# Fitting a helical minibinder to a Bacteroidota cupin

The surface that this binder covers on its target, a cupin from Bacteroidota, runs from a set of strands bearing hydrophobic side chains, across a largely polar loop, to a C-terminal helix studded with valines. The binder has 94 residues and lays its long second helix along this surface, supported by its third and fourth helices. All structures and rankings here are computed, and no statement about binding rests on experiment.

Target sequence: MEVASFNEDLQFGDKISTKVILESPFSKEIRILLKEGQVMKEHKTNFPIVVQVLEGEIDFGAEGEVHNFKSGGIVALEGNIPHDLTAIKDSVVRLTLSKSDQVERVENVVKESNK

Starting binder sequence: NEISRLVRRAESTAERLEAAIESGSEDELVEALEAAYDVVMDANFEVFWADEDDDPELERVGYEITDMIAEEIADFERIAELLYEFARLLAREQ

Backbone model:
């Protein structure tokens, strides 16, 4: 059993802060701290993600849309879709990265390379 | 600092992948490739997706590594070359 908290040592600064809060065999749970006005510029991940606002307010941009999220707001996004985040207020954001797909892909490519 | 640690991880991972290629060990290949994906993603989140400055070359190399792994492309020597380049580019961010 792994236990942790997203709410320990919250320190907003001049740069966006990221921290791995919890890692399990199936997910990596990352806390993103954004001070009001900070922008996590457009990027993408290979595998699906979930983004949840734990506290604060962000604009989440993806697929030509912008969705405003307050505390409790949540979005699931498929892999390889570019997205960005803009903090409307100081915000604590949870990012969930799937690990199961990553591990499977590595195992598959190694197995196939030995055939 | 954080960047120096990531540089050392990227270099060490490239060396580890090279050794795994030479040995042909499946377990060592899996471990090195997982470490390769992880170091690039950690650098993305800790350094340049969180940073206001653009570094298109570093971003492109990072995406190439993670894309090759995710697409199950078995050019492991190329991935090792890209990891060394990623480390060099990351080091100049200091």
């Amino acid at each position: 059993m792994e236990v942790a908290s997203f709410n320990e040592d919250l320190q907003f600064g001049d740069k966006i802060s990221t921290k791995v809060i919890l890692e399990s065999p199936f997910s990596k749970e990352i806390r993103i701290l954004l001070k009001e006005g900070q922008v996590m510029k457009e990027h993408k991940t290979n595998f699906p993600i979930v983004v949840q606002v734990l506290e604060g307010e962000i604009d989440f941009g993806a697929e030509g849309e912008v969705h405003n999220f307050k505390s409790g707001g949540i979005v699931a996004l498929e892999g390889n879709i570019p997205h960005d985040l803009t903090a409307i207020k100081d915000s604590v954001v949870r990012l969930t990265l799937s690990k199961s797909d990553q591990v499977e892909r590595v195992e598959n490519v190694v197995k196939e390379s030995n055939k | 600092n954080e960047i120096s640690r990531l540089v050392r991880r990227a270099e060490s991972t490239a060396e580890r992948l090279e050794a795994a290629i030479e040995s042909g060990s499946e377990d060592e290949l899996v471990e090195a490739l997982e470490a390769a994906y992880d170091v690039v993603m950690d650098a993305n989140f800790e350094v340049f997706w969180a940073d206001e400055d653009d570094d298109p070359e570093l971003e492109r190399v990072g995406y190439e590594i993670t894309d090759m792994i995710a697409e199950e492309i078995a050019d492991f020597e190329r991935i090792a070359e890209l990891l060394y380049e990623f480390a060099r580019l990351l080091a100049r961010e200091q």

Each variant is made from the template, the best design so far, and is ranked against it. Mutations always belong to the binder.

## 1. Glu34→Asp + Ile69→Lys

The variant carrying Glu34→Asp + Ile69→Lys ranks far lower than the starting template. Binder Glu34, in helix 2, originally rests against target Val106, while binder Ile69, in helix 3, grazes target Arg105 and Val106. The variant cannot be placed reliably on the target, so its contacts are unknown. The shorter acid, the new positive charge or both could be responsible.

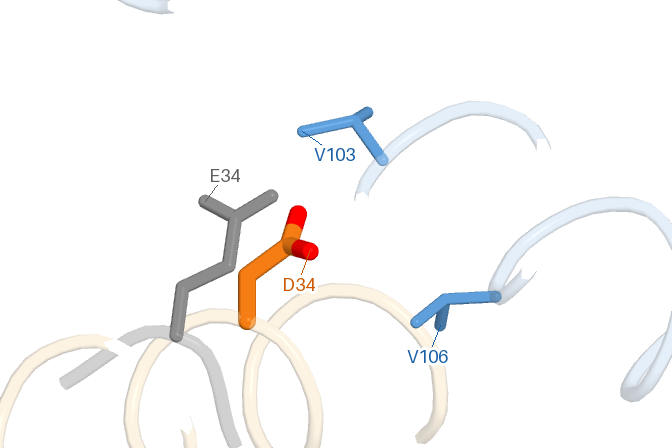
Glu34→Asp near target Val103 and Val106, with the old side chain gray, the new one orange and target residues blue. These views use one predicted model apiece and draw its polar contacts as dashes; the text counts only contacts that most of the models share.

## 2. Glu26→Asn + Tyr37→Gln

Glu26→Asn + Tyr37→Gln, both in helix 2, ranks far lower. Asn26 keeps the packing on target Val110 and the hydrogen bond to target Asn114. Tyr37 reaches target Asn46, Phe47 and Gln102, whereas glutamine retains only Gln102. The binder shifts, and its Asp67 also loses a hydrogen bond to target Asn46. Loss of the aromatic ring bridging the target's loop and helix is the likelier cause, though the pair does not isolate it.

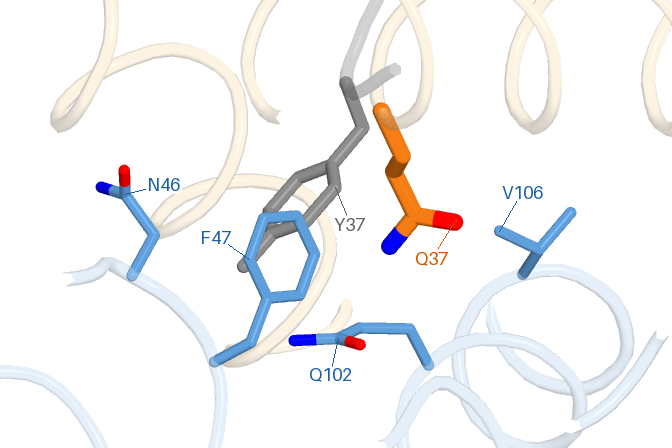
Tyr37→Gln among target Asn46, Phe47, Gln102 and Val106.

## 3. Asp38→Leu + Asp51→Trp

With Asp38→Leu + Asp51→Trp, the design ranks far lower. In the template, Asp38 of helix 2 hydrogen-bonds to target Gln102, and the backbone of loop residue Asp51 bonds to target Lys41. Larger hydrophobic groups may suit these polar surroundings poorly, but no dependable complex is predicted, and the two effects cannot be separated.

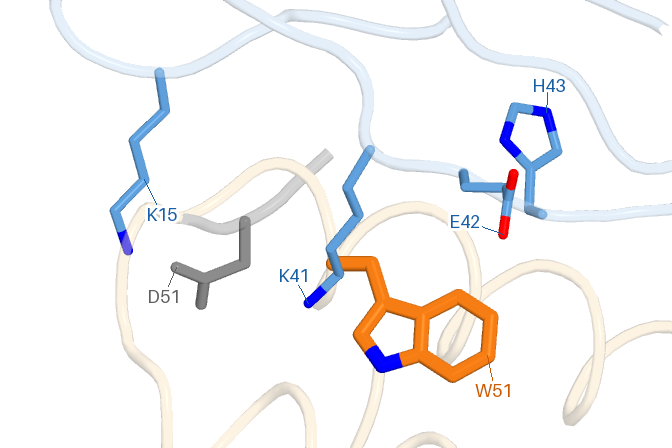
Asp51→Trp, overlaid on the template's pose, with target Lys15, Lys41, Glu42 and His43.

## 4. Glu59→Tyr

The single mutation Glu59→Tyr ranks far lower. This helix 3 position lies at the rim, where glutamate brushes target Glu42 and tyrosine brushes target His43 and Lys44. The larger changes are elsewhere: binder Tyr37 lets go of target Asn46, and binder Met41 leaves target Thr45. New contacts from binder Trp49 and Tyr63 apparently fail to compensate.

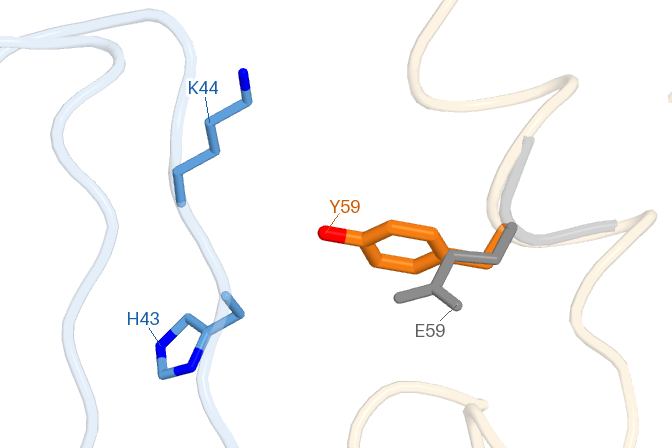
Glu59→Tyr beside target His43 and Lys44, with the old binder overlaid on the new pose.

## 5. Ile69→Glu

Ile69→Glu ranks far lower and yields no reliable binding arrangement. Isoleucine's faint contact with target Arg105 and Val106 hardly explains so large a drop. Since variants with either charge at this position fare badly, a reasonable inference is that a hydrophobic side chain here helps hold the binder in shape.

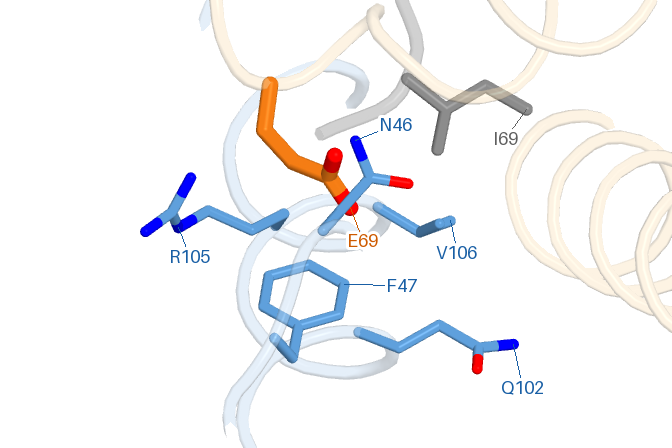
Ile69→Glu, overlaid on the template's pose, with target Asn46, Phe47, Gln102, Arg105 and Val106.

## 6. Thr66→Met

Thr66→Met also ranks far lower, leaving the starting design as the template. The threonine, in helix 3, only skims target Asn46, and the variant's position on the target is uncertain. A long methionine might crowd the target loop, but the contacts do not establish this.

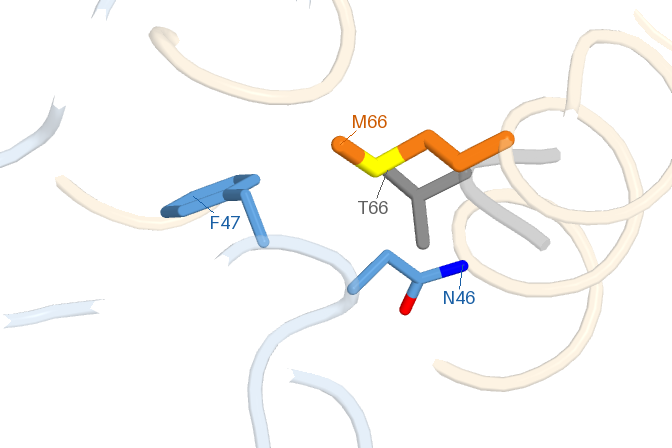
Thr66→Met next to target Asn46 and Phe47.

## 7. Phe45→Leu

Phe45→Leu ranks higher and becomes the template. From helix 2, the phenylalanine presses against target Ile30, Met40, Leu95 and Leu97. Leucine gives up that packing, and its backbone hydrogen-bonds to target Thr18, while binder Met41 loses contact with target Thr45. The contacts alone do not explain the gain. Possibly a smaller hydrophobic side chain lets the helix settle more comfortably against the strands.

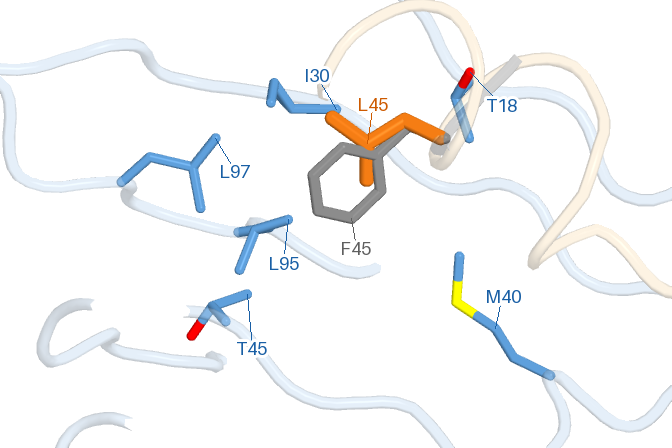
Phe45→Leu with target Thr18, Ile30, Met40, Thr45, Leu95 and Leu97.

## 8. Glu26→Asn

On its own, Glu26→Asn ranks about level with the new template and is not kept. Asparagine no longer packs against target Asn114, but it still hydrogen-bonds to it and touches target Val110. A negative charge seems dispensable here. This points to Tyr37→Gln as the trouble in variant 2, although the templates differ.

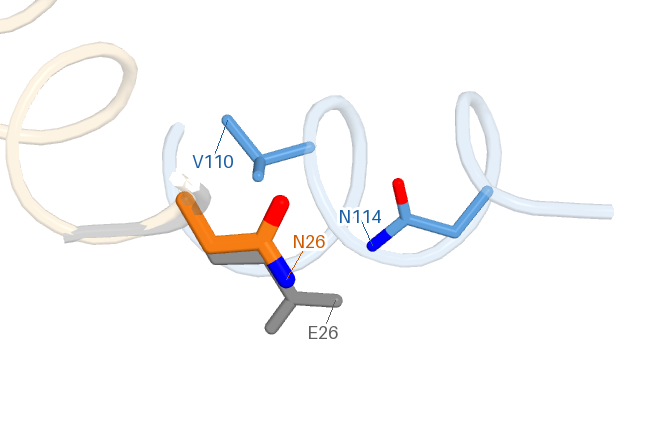
Glu26→Asn facing target Val110 and Asn114.

## 9. Glu34→Asp

Glu34→Asp leaves the rank essentially unchanged, and the template stands. The shorter acid trades packing on target Val106 for a hydrogen bond to target Gln102. Elsewhere, salt bridges form to target Lys99 and Lys41 while some packing disappears, so gains and losses may cancel. In hindsight, Ile69→Lys is the stronger suspect in variant 1.

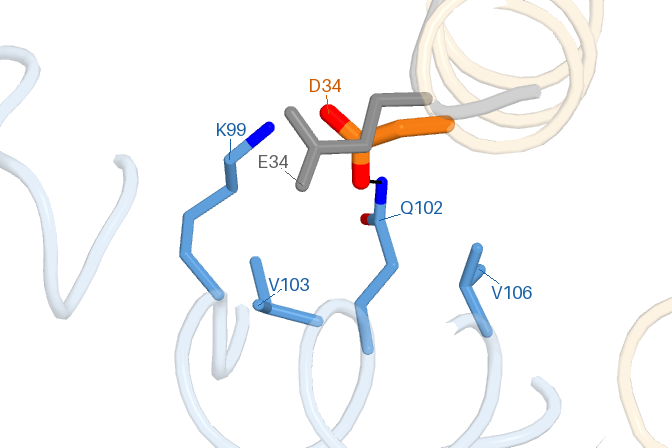
Glu34→Asp with target Lys99, Gln102, Val103 and Val106.

## 10. Glu46→Gln

The Glu46→Gln variant ranks about the same and is set aside. Acid and amide are similar in size, and each makes only glancing contact with target Thr18 from helix 2. Removing the charge therefore has little at the interface to disturb.

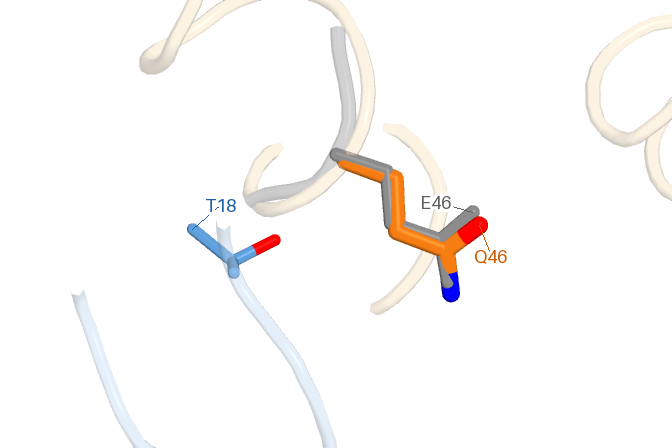
Glu46→Gln near target Thr18.

## 11. Leu29→Met

Leu29→Met ranks neither appreciably higher nor lower, so leucine stays. Both side chains extend from helix 2 to lie against target Val110. This hydrophobic contact appears to accept a branched or an unbranched partner of similar volume.

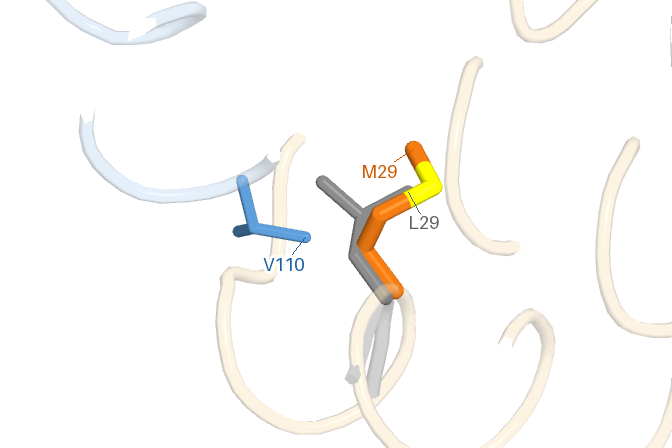
Leu29→Met against target Val110.

## 12. Glu72→Gly + Arg92→Glu

Combining Glu72→Gly + Arg92→Glu gives a lower rank. Binder Glu72, in the loop before helix 4, forms a salt bridge with target Arg105, hydrogen-bonds to target Asn108 and leans on target Val109. Glycine has no side chain to do this work. Binder position 92, in helix 4, makes no lasting target contact in either form. The loop mutation is thus the more plausible cause, though the charge reversal could contribute.

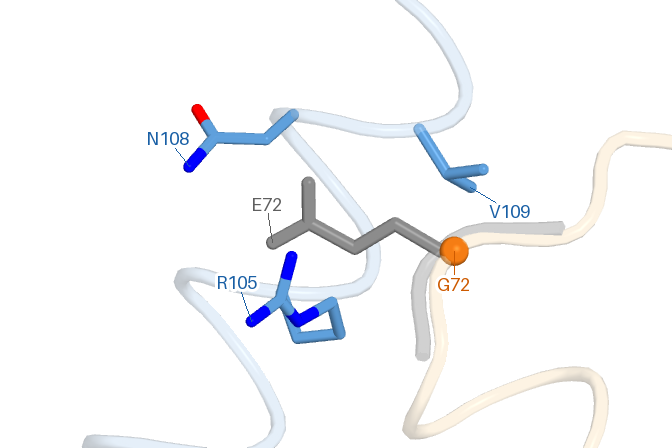
Glu72→Gly beside target Arg105, Asn108 and Val109.

## 13. Glu34→Met

Glu34→Met ranks on a par with the template and is not adopted. Methionine keeps the contact with target Val106 and spreads onto target Gln102 and Val103, as suits a flexible nonpolar chain. Meanwhile binder Glu72 loses its hold on target Asn108, which may offset the added packing.

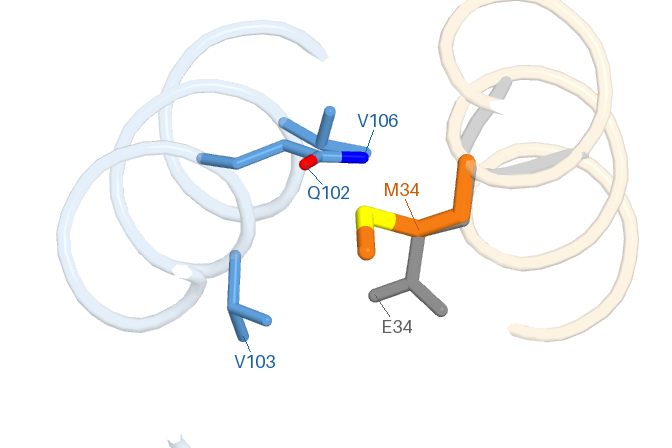
Glu34→Met with target Gln102, Val103 and Val106.

## 14. Glu46→Gln + Asp54→Thr

Glu46→Gln + Asp54→Thr ranks higher, and both mutations join Leu45 in the template. Gln46 still only grazes target Thr18. In the loop after helix 2, Thr54 gives up the aspartate's salt bridge to target Lys41. Nearby binder Asp51, however, gains a salt bridge to target Lys15 and a backbone hydrogen bond to target Lys41, and binder Thr66 bonds to target Asn46.

Because Glu46→Gln alone is neutral on the same template, the gain seems to require Asp54→Thr, by itself or in combination. A less acidic loop may arrange itself better between the target's lysines.

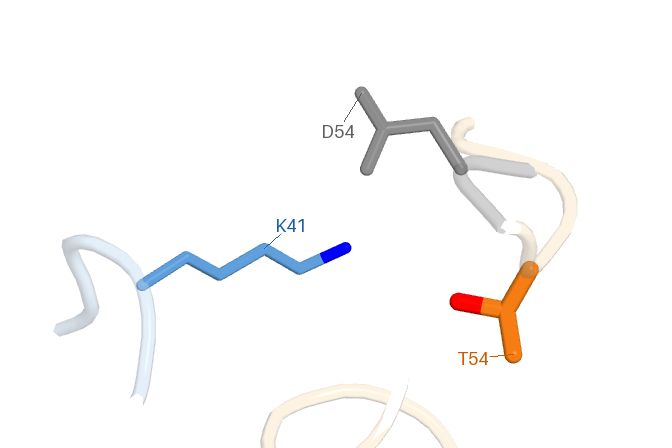
Asp54→Thr next to target Lys41.

## 15. Ala50→Tyr + Phe76→Lys

The design with Ala50→Tyr + Phe76→Lys ranks far lower. At the end of helix 2, tyrosine touches target Ile16 as alanine does. In helix 4, Phe76 covers target Val109, Val110 and Ser113, but lysine keeps only the serine. The salt bridge from binder Asp51 to target Lys15 also breaks. A charged side chain is probably a poor partner for the valines, although the bulky tyrosine may share the blame.

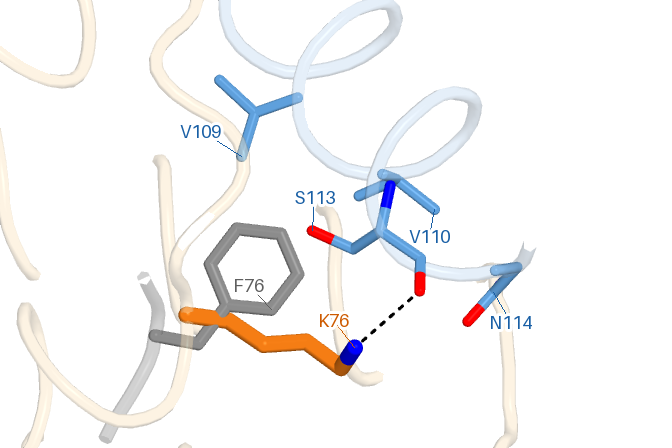
Phe76→Lys facing target Val109, Val110, Ser113 and Asn114.

## 16. Phe48→Val

Phe48→Val ranks higher and is carried forward. Near the end of helix 2, valine preserves the backbone hydrogen bond to target Lys41 while shedding the ring's packing against that residue. Binder Leu45 now reaches target Leu95 and binder Val30 meets target Glu107. Against this, binder Thr66 loses its bond to target Asn46, and binder Glu34 approaches the like-charged target Glu107. Better seating of the whole helix may outweigh these costs.

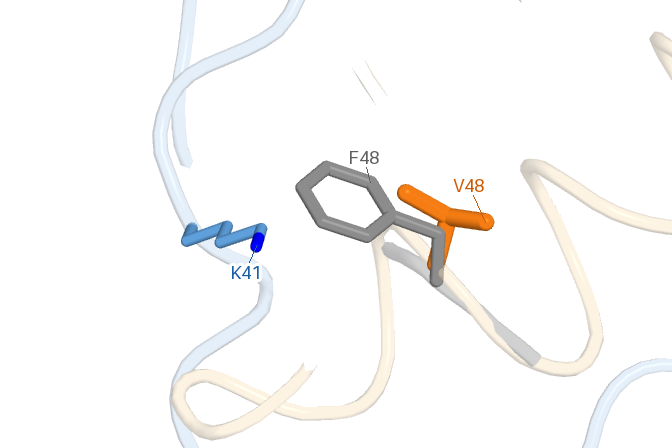
Phe48→Val beside target Lys41.

## What this target wants from a binder

The best design, variant 16, carries Phe45→Leu + Glu46→Gln + Phe48→Val + Asp54→Thr. It ranks far higher than the start, and its interface is predicted with confidence.

Final binder sequence: NEISRLVRRAESTAERLEAAIESGSEDELVEALEAAYDVVMDANLQVVWADEDTDPELERVGYEITDMIAEEIADFERIAELLYEFARLLAREQ

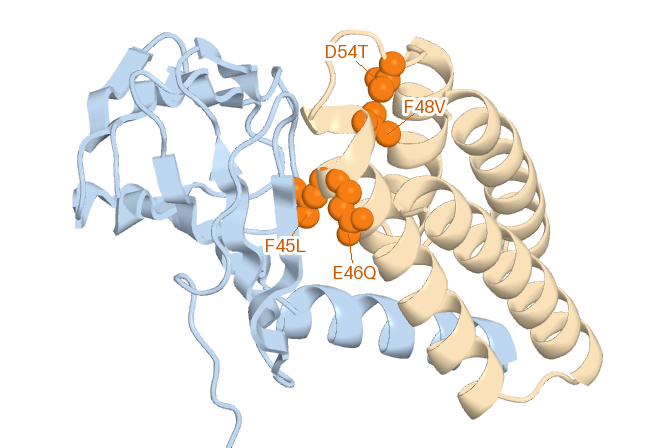
The final complex, with the target pale blue, the binder pale orange and side chains that differ from the start as orange spheres.

Along the target's helix, the predictions favor hydrophobic cover for Val106, Val109 and Val110, supplied by binder Leu29, Val30, Leu33 and Phe76, with binder Glu72 pairing with target Arg105. There is some latitude here: the binder tolerates asparagine at 26, methionine at 29, and aspartate or methionine at 34.

At the central loop, they favor binder Tyr37, whose ring and hydroxyl suit target Phe47 and Asn46. Binder Trp49, Tyr63, Asp67 and Ala70 also engage this loop in the model, though no variant tests them. Toward the strands, they favor modest aliphatic side chains over phenylalanine at binder positions 45 and 48. In the adjoining binder loop, the preferred arrangement has Asp51 facing target Lys15 and a neutral Thr54, which hydrogen-bonds to target Lys41 in the final complex.

The predictions argue against a charge at binder position 69, methionine at 66 and tyrosine at 59, even though these positions scarcely touch the target at the start. On the less certain evidence of paired mutations, they also disfavor removing the rings at 37 and 76, stripping the side chain from 72, and placing large hydrophobic groups at 38 and 51.